Nanobody design against a type I restriction enzyme R protein N-terminal domain

This site asks a binder to cover an exposed aromatic surface on a helix, accommodate the charged and polar groups around it, and pair with the backbone of a neighbouring strand. The target is a type I restriction enzyme R protein N-terminal domain-containing protein from Saprospirales. Every structure and binding effect described here is predicted by computation, not measured.

Target sequence: MEINIDLLRYKDQLRVKRQADKRLIFDRIRKKWLVLQPEEMVRQLILEYLLQERGYNSNRISMERGLKVNTLDRRFDLLVYDKEVKPYLLIECKAPQVKISQAVFEQVSWYNSSLQVPYLMVTNGRENYCCWMDYEAKSYRFLDAVPDPG

Starting nanobody (VHH): QVQLQESGGGLVQPGGSLRLSCAASGDVPSFVLMGWYRQAPGHQRELVAVKFSGGSAEYTESVKGRFTISRDNARKMVYLQMNSLKPEDTAVYYCNAFVIRSRSEHGQFDDYWGQGTQVTVSS

Predicted structure:
Amino acid sequence: MEINIDLLRYKDQLRVKRQADKRLIFDRIRKKWLVLQPEEMVRQLILEYLLQERGYNSNRISMERGLKVNTLDRRFDLLVYDKEVKPYLLIECKAPQVKISQAVFEQVSWYNSSLQVPYLMVTNGRENYCCWMDYEAKSYRFLDAVPDPG
Amino acid sequence: QVQLQESGGGLVQPGGSLRLSCAASGDVPSFVLMGWYRQAPGHQRELVAVKFSGGSAEYTESVKGRFTISRDNARKMVYLQMNSLKPEDTAVYYCNAFVIRSRSEHGQFDDYWGQGTQVTVSS
Repeated sequence: MEINIDLLRYKDQLRVKRQADKRLIFDRIRKKWLVLQPEEMVRQLILEYLLQERGYNSNRISMERGLKVNTLDRRFDLLVYDKEVKPYLLIECKAPQVKISQAVFEQVSWYNSSLQVPYLMVTNGRENYCCWMDYEAKSYRFLDAVPDPG
Repeated sequence: QVQLQESGGGLVQPGGSLRLSCAASGDVPSFVLMGWYRQAPGHQRELVAVKFSGGSAEYTESVKGRFTISRDNARKMVYLQMNSLKPEDTAVYYCNAFVIRSRSEHGQFDDYWGQGTQVTVSS
């Protein structure tokens, strides 16, 4: 089940500038300028969607968090925490030209098997999928909306 | 249900090579993540390598450059080529399948494990 989100609605919330021959975008969570690449645009638009439309708290969001998963170093695009500071929603972003496939979902699910974050989202800025993971029942369900803040 | 059977373990000298094989049978879906784990006496089971259904692979740092995971989807086989073996590679090696079964907007996920095959690298 795909979630329809008009992410371009939030483009006016982004801070973009030119420096030399590069375009930069500001990350308000990490408070730094990043090279503007297609995947980074997707990450920043999803962030604004969570803050502006879904009522998420910026203090509970980590951008490009590095973690160890099964002894592998893995960086997750967005990791959102609930009010008890537990991982709540994990989001992986792809560049717009990357199709969101079953293989992408399987890979994200495998990385999450040790983290057990209850909500997973995968997006390329055009296709958006979110699911709830039930680790007791070993089951999952695709959602028709991004979950409310925990 | 998925059954996994490992083979190819044995005794080898340091610097030698072994090729582990894992045959998958039963209700094996087309999209399955296959991997190798190992467990030495007194240690927890640890990841060695995983092969994603999209074709990419990940390796734990201690085996990078020495081990190669591959798979043959037609034969439902996954392999681990182990080169430049060291005494610290001595362990029981387990094949793993992480399976996702979809039904429209929901599904199931589970792990399946083989019985293990012993690899011993004698110093």

Numbering is sequential along each chain, not by an antibody scheme. Residues belong to the binder unless marked as the target's. Initially, L33, L47, V50, F52 and F98 surround target W110, while the CDR3 backbone at E105, G107 and F109 pairs with target F142, Y140 and K138. Each step edits the parent sequence, meaning the best design so far.

Step 1 makes S53R and Q108T, and predicted binding is improved. In CDR2, a hydrogen bond to target E106 becomes a salt bridge. In CDR3, T108 only grazes target S139, where glutamine rested, and F31 loses contact with target Q102. The new charge pair is the likelier cause, though neither edit is tested alone. Both carry forward.

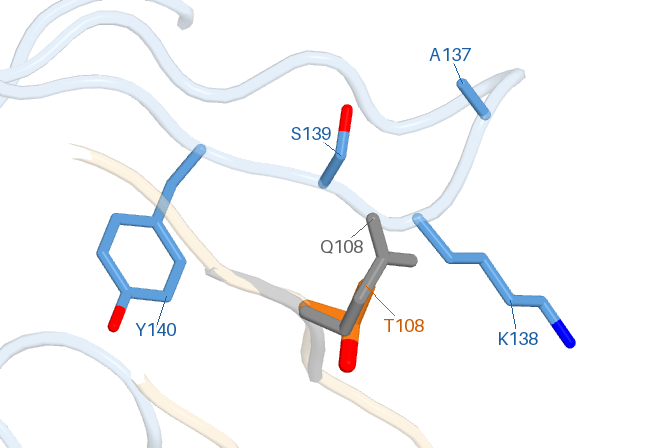
Q108T beside target K138, S139 and Y140, with the old side chain gray, the new one orange and target residues blue. Each close-up shows one of several predicted models, with close polar atoms joined by dashes; the text counts only contacts that most of the models share.

Step 2, F98L with G107T, is predicted to destabilize the complex severely. In the parent, F98 lies against target S109 and W110, and G107 pairs with the backbone of target Y140. The variant cannot be placed reliably, so there are no new contacts to explain the loss. The parent sequence stays.

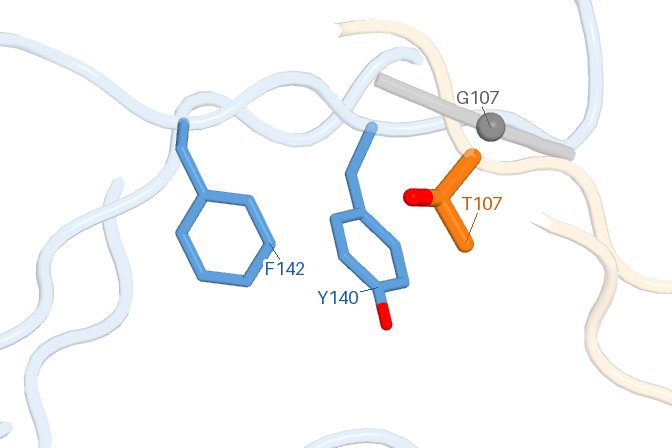
G107T with target Y140 and F142.

Step 3 combines F31R and E58L, and the modelled interface deteriorates. R31 in CDR1 forms a salt bridge with target E106, which phenylalanine only brushed. L58 in CDR2 still touches target Y111 but gives up glutamate's hydrogen bond to it and the contact with target L72. Those losses may outweigh another charge pair at an acid that R53 already engages. Neither edit is kept.

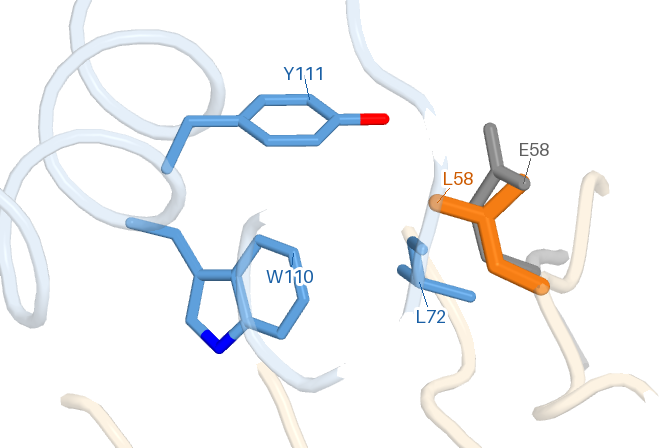
E58L with target L72, W110 and Y111.

With F31L, F98S, R101S and T108S in step 4, predicted binding is greatly reduced. S98 hardly reaches target W110, which the phenyl ring covered. Positions 31 and 101 lose faint contacts, position 108 stays marginal, and S102 loses its hydrogen bond to target Y140. Removing the ring at 98 is plausibly the main cost, but it is not isolated. The edits are dropped.

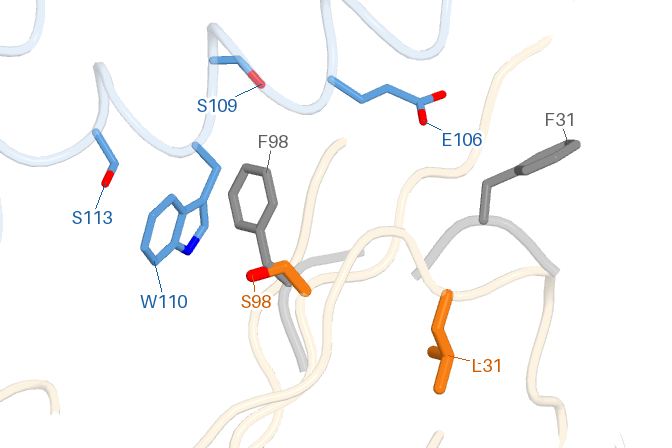
F98S and F31L with target E106, S109, W110 and S113.

Step 5 makes F52M and F109Y, and predicted binding is reduced. M52 in CDR2 keeps contact with target Q107 but leaves target W110 and Y111. Y109 retains the contacts of phenylalanine, including those with target M133 and Y135. Lost aromatic packing at 52 or a poorly accommodated hydroxyl at 109 could be responsible. The parent sequence stands.

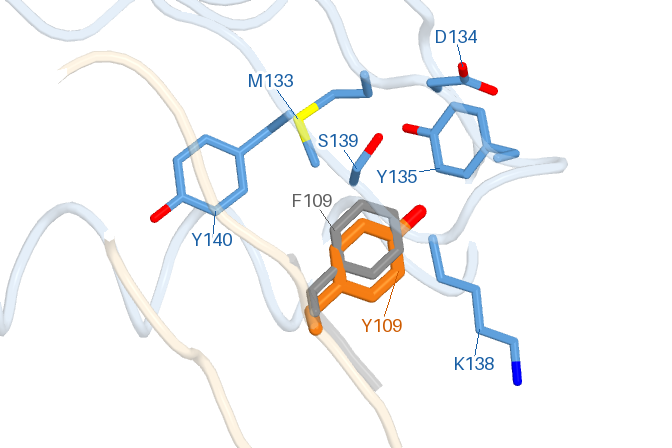
F109Y with target M133, Y135, K138 and S139.

In step 6, L33I and I100F are predicted to stabilize the complex. I33 in CDR1 meets target E106 and W110, as leucine did. F100 in CDR3 stays against target F105 and E106 and exchanges target Y140 for target S109, which F98 releases. A broad, nonpolar ring may suit this helix face, although I33 could also contribute. Both edits enter the parent sequence.

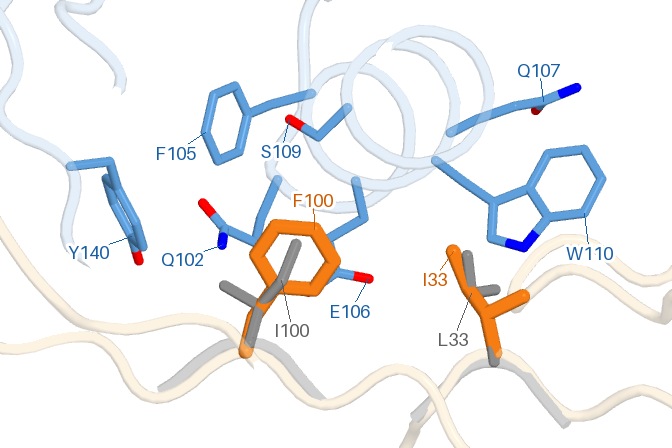
I100F and L33I with target F105, E106, S109 and W110.

Step 7 pairs V50I with F100S, and the modelled interface deteriorates sharply. Position 50 in CDR2 still touches target W110. S100 gains a hydrogen bond to target Y140 but uncovers target F105 and S109, while S102 and E105 lose hydrogen bonds. A small polar residue seems a poor substitute for the ring, though extra bulk at 50 may add to the cost. Both edits are discarded.

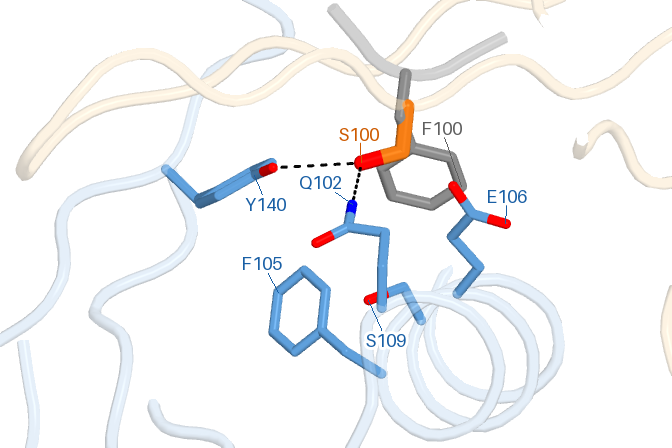
F100S with target F105, E106, S109 and Y140.

After V50L and F98Y in step 8, predicted binding is reduced. Both positions remain against target W110, and Y98 trades contact with target S113 for a hydrogen bond to target S109. The contacts offer no clear explanation, although crowding around the tryptophan is possible. The parent sequence is retained.

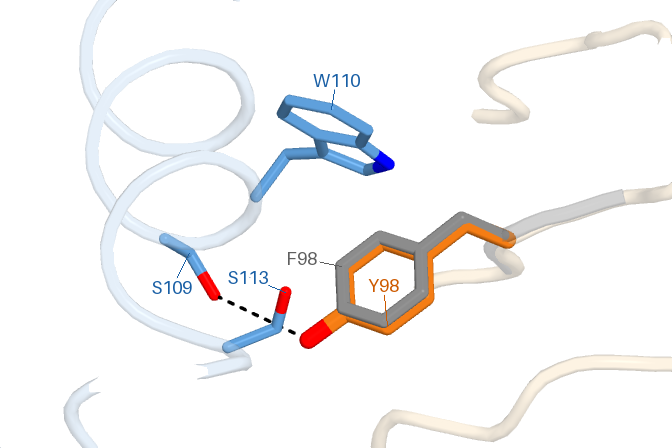
F98Y with target S109, W110 and S113.

Step 9, F52Y with D110Q, is predicted to destabilize the complex. Y52 hydrogen-bonds to target Y111 in place of packing against it. In CDR3, neutral Q110 loses aspartate's salt bridge to target K138 and finds no lasting partner. The missing charge pair is a reasonable explanation, but the altered ring contact may matter too. Neither edit carries forward.

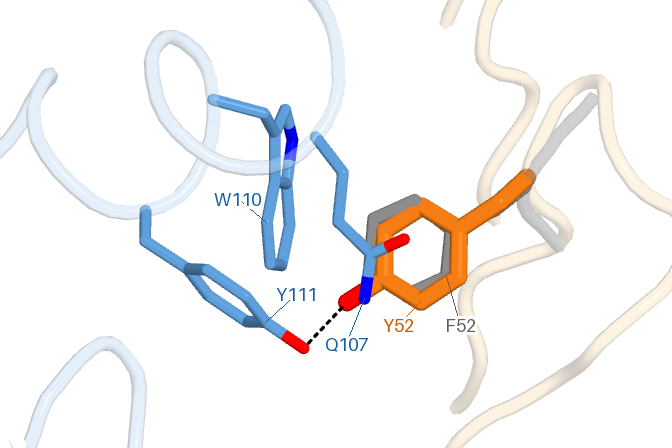
F52Y with target Q107, W110 and Y111.

Step 10 introduces F52N, H106L, G107L and F109I, and predicted binding is greatly reduced. The nanobody adopts a different pose. N52 leaves the helix, L106 and L107 move from the strand to the area of target P96, and I109 lies against target L36 and M41. This suggests that the edits together undermine the original fit. The parent sequence stays.

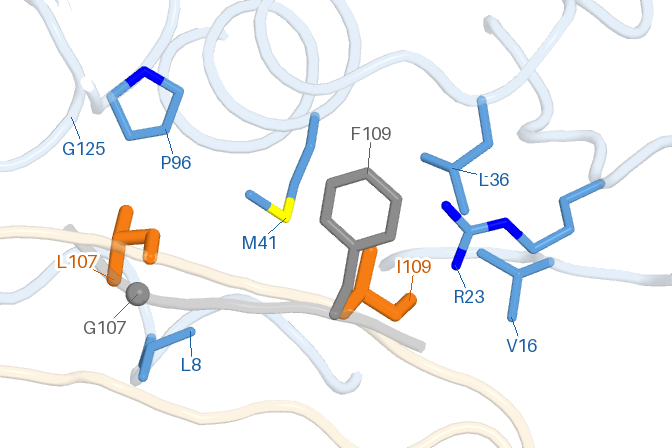
F109I and G107L near target L8, R23, L36, M41 and P96, with the old binder laid onto the new pose.

With F52M and G107Y in step 11, the modelled interface deteriorates markedly. This time M52 keeps the contacts of phenylalanine. Y107 preserves the backbone pairing and adds packing against target Y140 and F142, but S102 loses its hydrogen bonds to target Q102 and Y140, and E105 its bond to target M1. A side chain at 107 may distort the loop, which would fit the threonine and leucine variants too. The edits are dropped.

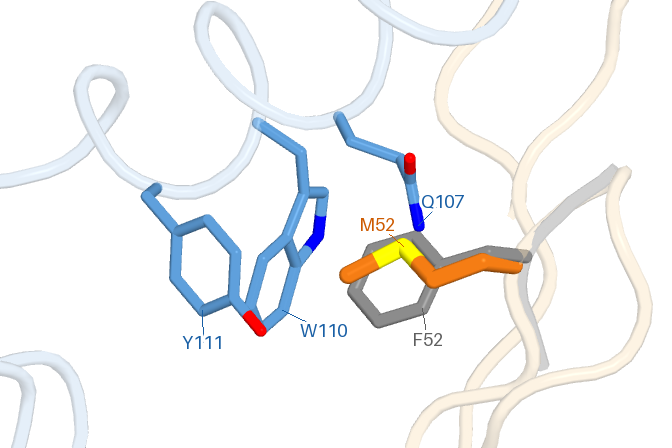
F52M with target Q107, W110 and Y111.

In step 12, F52R and F100Y are predicted to destabilize the complex strongly. R52 keeps only target Q107, losing target W110 and Y111, and L47 also leaves the tryptophan. Y100 gains hydrogen bonds to the helix but loses target F105. The added polar contacts apparently cannot repay the lost hydrophobic packing. The parent sequence stands.

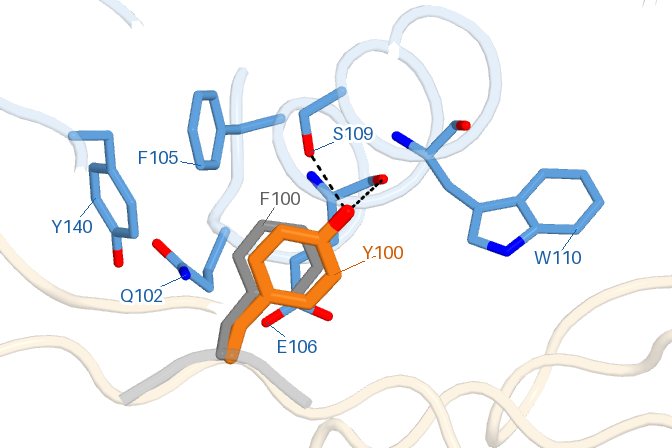
F100Y with target F105, E106, S109 and W110.

Step 13 makes V99T, S102P, E105Y and H106R in CDR3, and the modelled interface improves. Position 99 still has no stable contact, and P102 gives up serine's hydrogen bonds. Y105 keeps the packing against target M1 and the backbone pairing with target F142, though not the hydrogen bond to target M1. R106 rests on target R141 as histidine did, and R53 gains packing against target E106. The contacts do not readily explain the gain; proline may stiffen the loop, or tyrosine may cover the methionine better. All four edits carry forward.

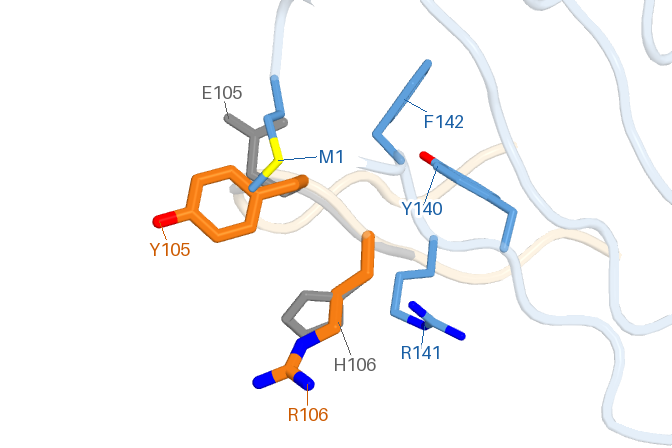
E105Y and H106R with target M1, R141 and F142.

Step 14 combines Y105I and F109R, and predicted binding is sharply reduced. I105 makes the same contacts as tyrosine. R109 keeps its backbone pairing and hydrogen-bonds to target S109 and S113, but no longer packs against target M133, K138 or S139. Placing a charge in this partly hydrophobic spot is the likelier problem. Neither edit is kept.

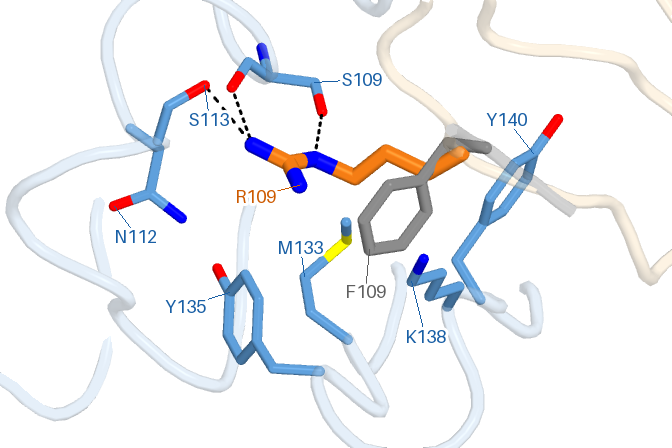
F109R with target S109, S113, M133, Y135 and K138.

With P102T and Y105G in step 15, the modelled interface deteriorates. T102 restores hydrogen bonds to target Q102 and Y140. G105 still pairs with target F142 but leaves target M1 uncovered, and R53 shifts its packing from target E106 to target A103. Lost packing and a more flexible loop may outweigh the recovered bonds. The edits are discarded.

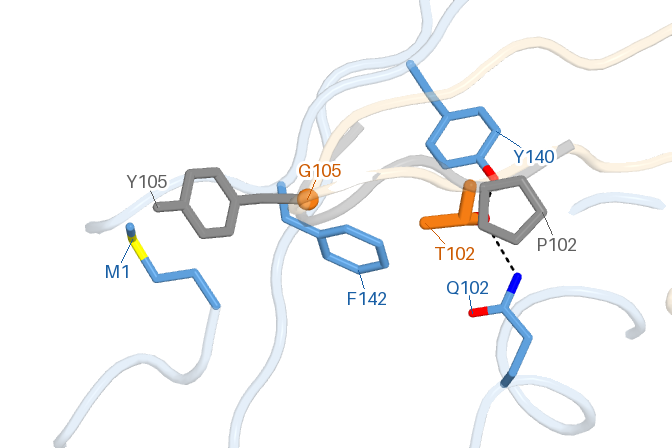
Y105G and P102T with target M1, Q102, Y140 and F142.

The best design comes from step 13, and its predicted binding is greatly improved over the start, with a confidently modelled interface. It carries L33I, S53R, V99T, I100F, S102P, E105Y, H106R and Q108T.

Final sequence: QVQLQESGGGLVQPGGSLRLSCAASGDVPSFVIMGWYRQAPGHQRELVAVKFRGGSAEYTESVKGRFTISRDNARKMVYLQMNSLKPEDTAVYYCNAFTFRPRSYRGTFDDYWGQGTQVTVSS

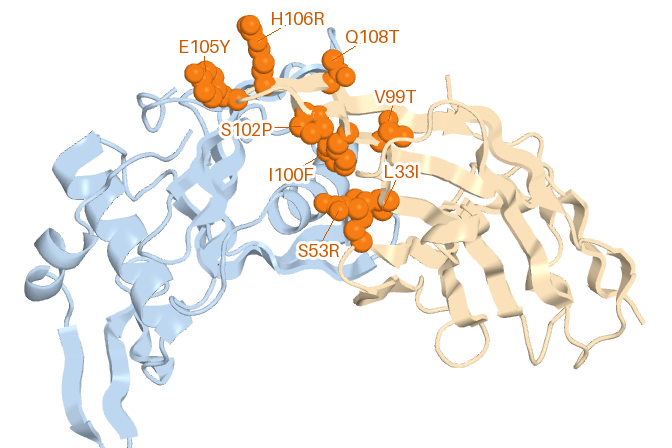
The whole final complex, with the target pale blue, the binder pale orange and side chains that differ from the start as orange spheres.

Because edits always come in groups, preferences at single positions are inferences. On the helix, the predictions favor nonpolar cover: I33, L47, V50, F52 and F98 around target W110, and F100 against target F105. Along the strand, they favor backbone pairing through Y105, G107 and F109, with glycine at 107 and a plain phenyl ring at 109. Around these, they favor positive R53 at target E106, negative D110 at target K138, and E58 accepting a hydrogen bond from target Y111. They disfavor a side chain at 107, more bulk at 50, and smaller, charged or hydroxyl-bearing replacements for the phenylalanines at 52, 98, 100 and 109, even when the replacement adds a hydrogen bond.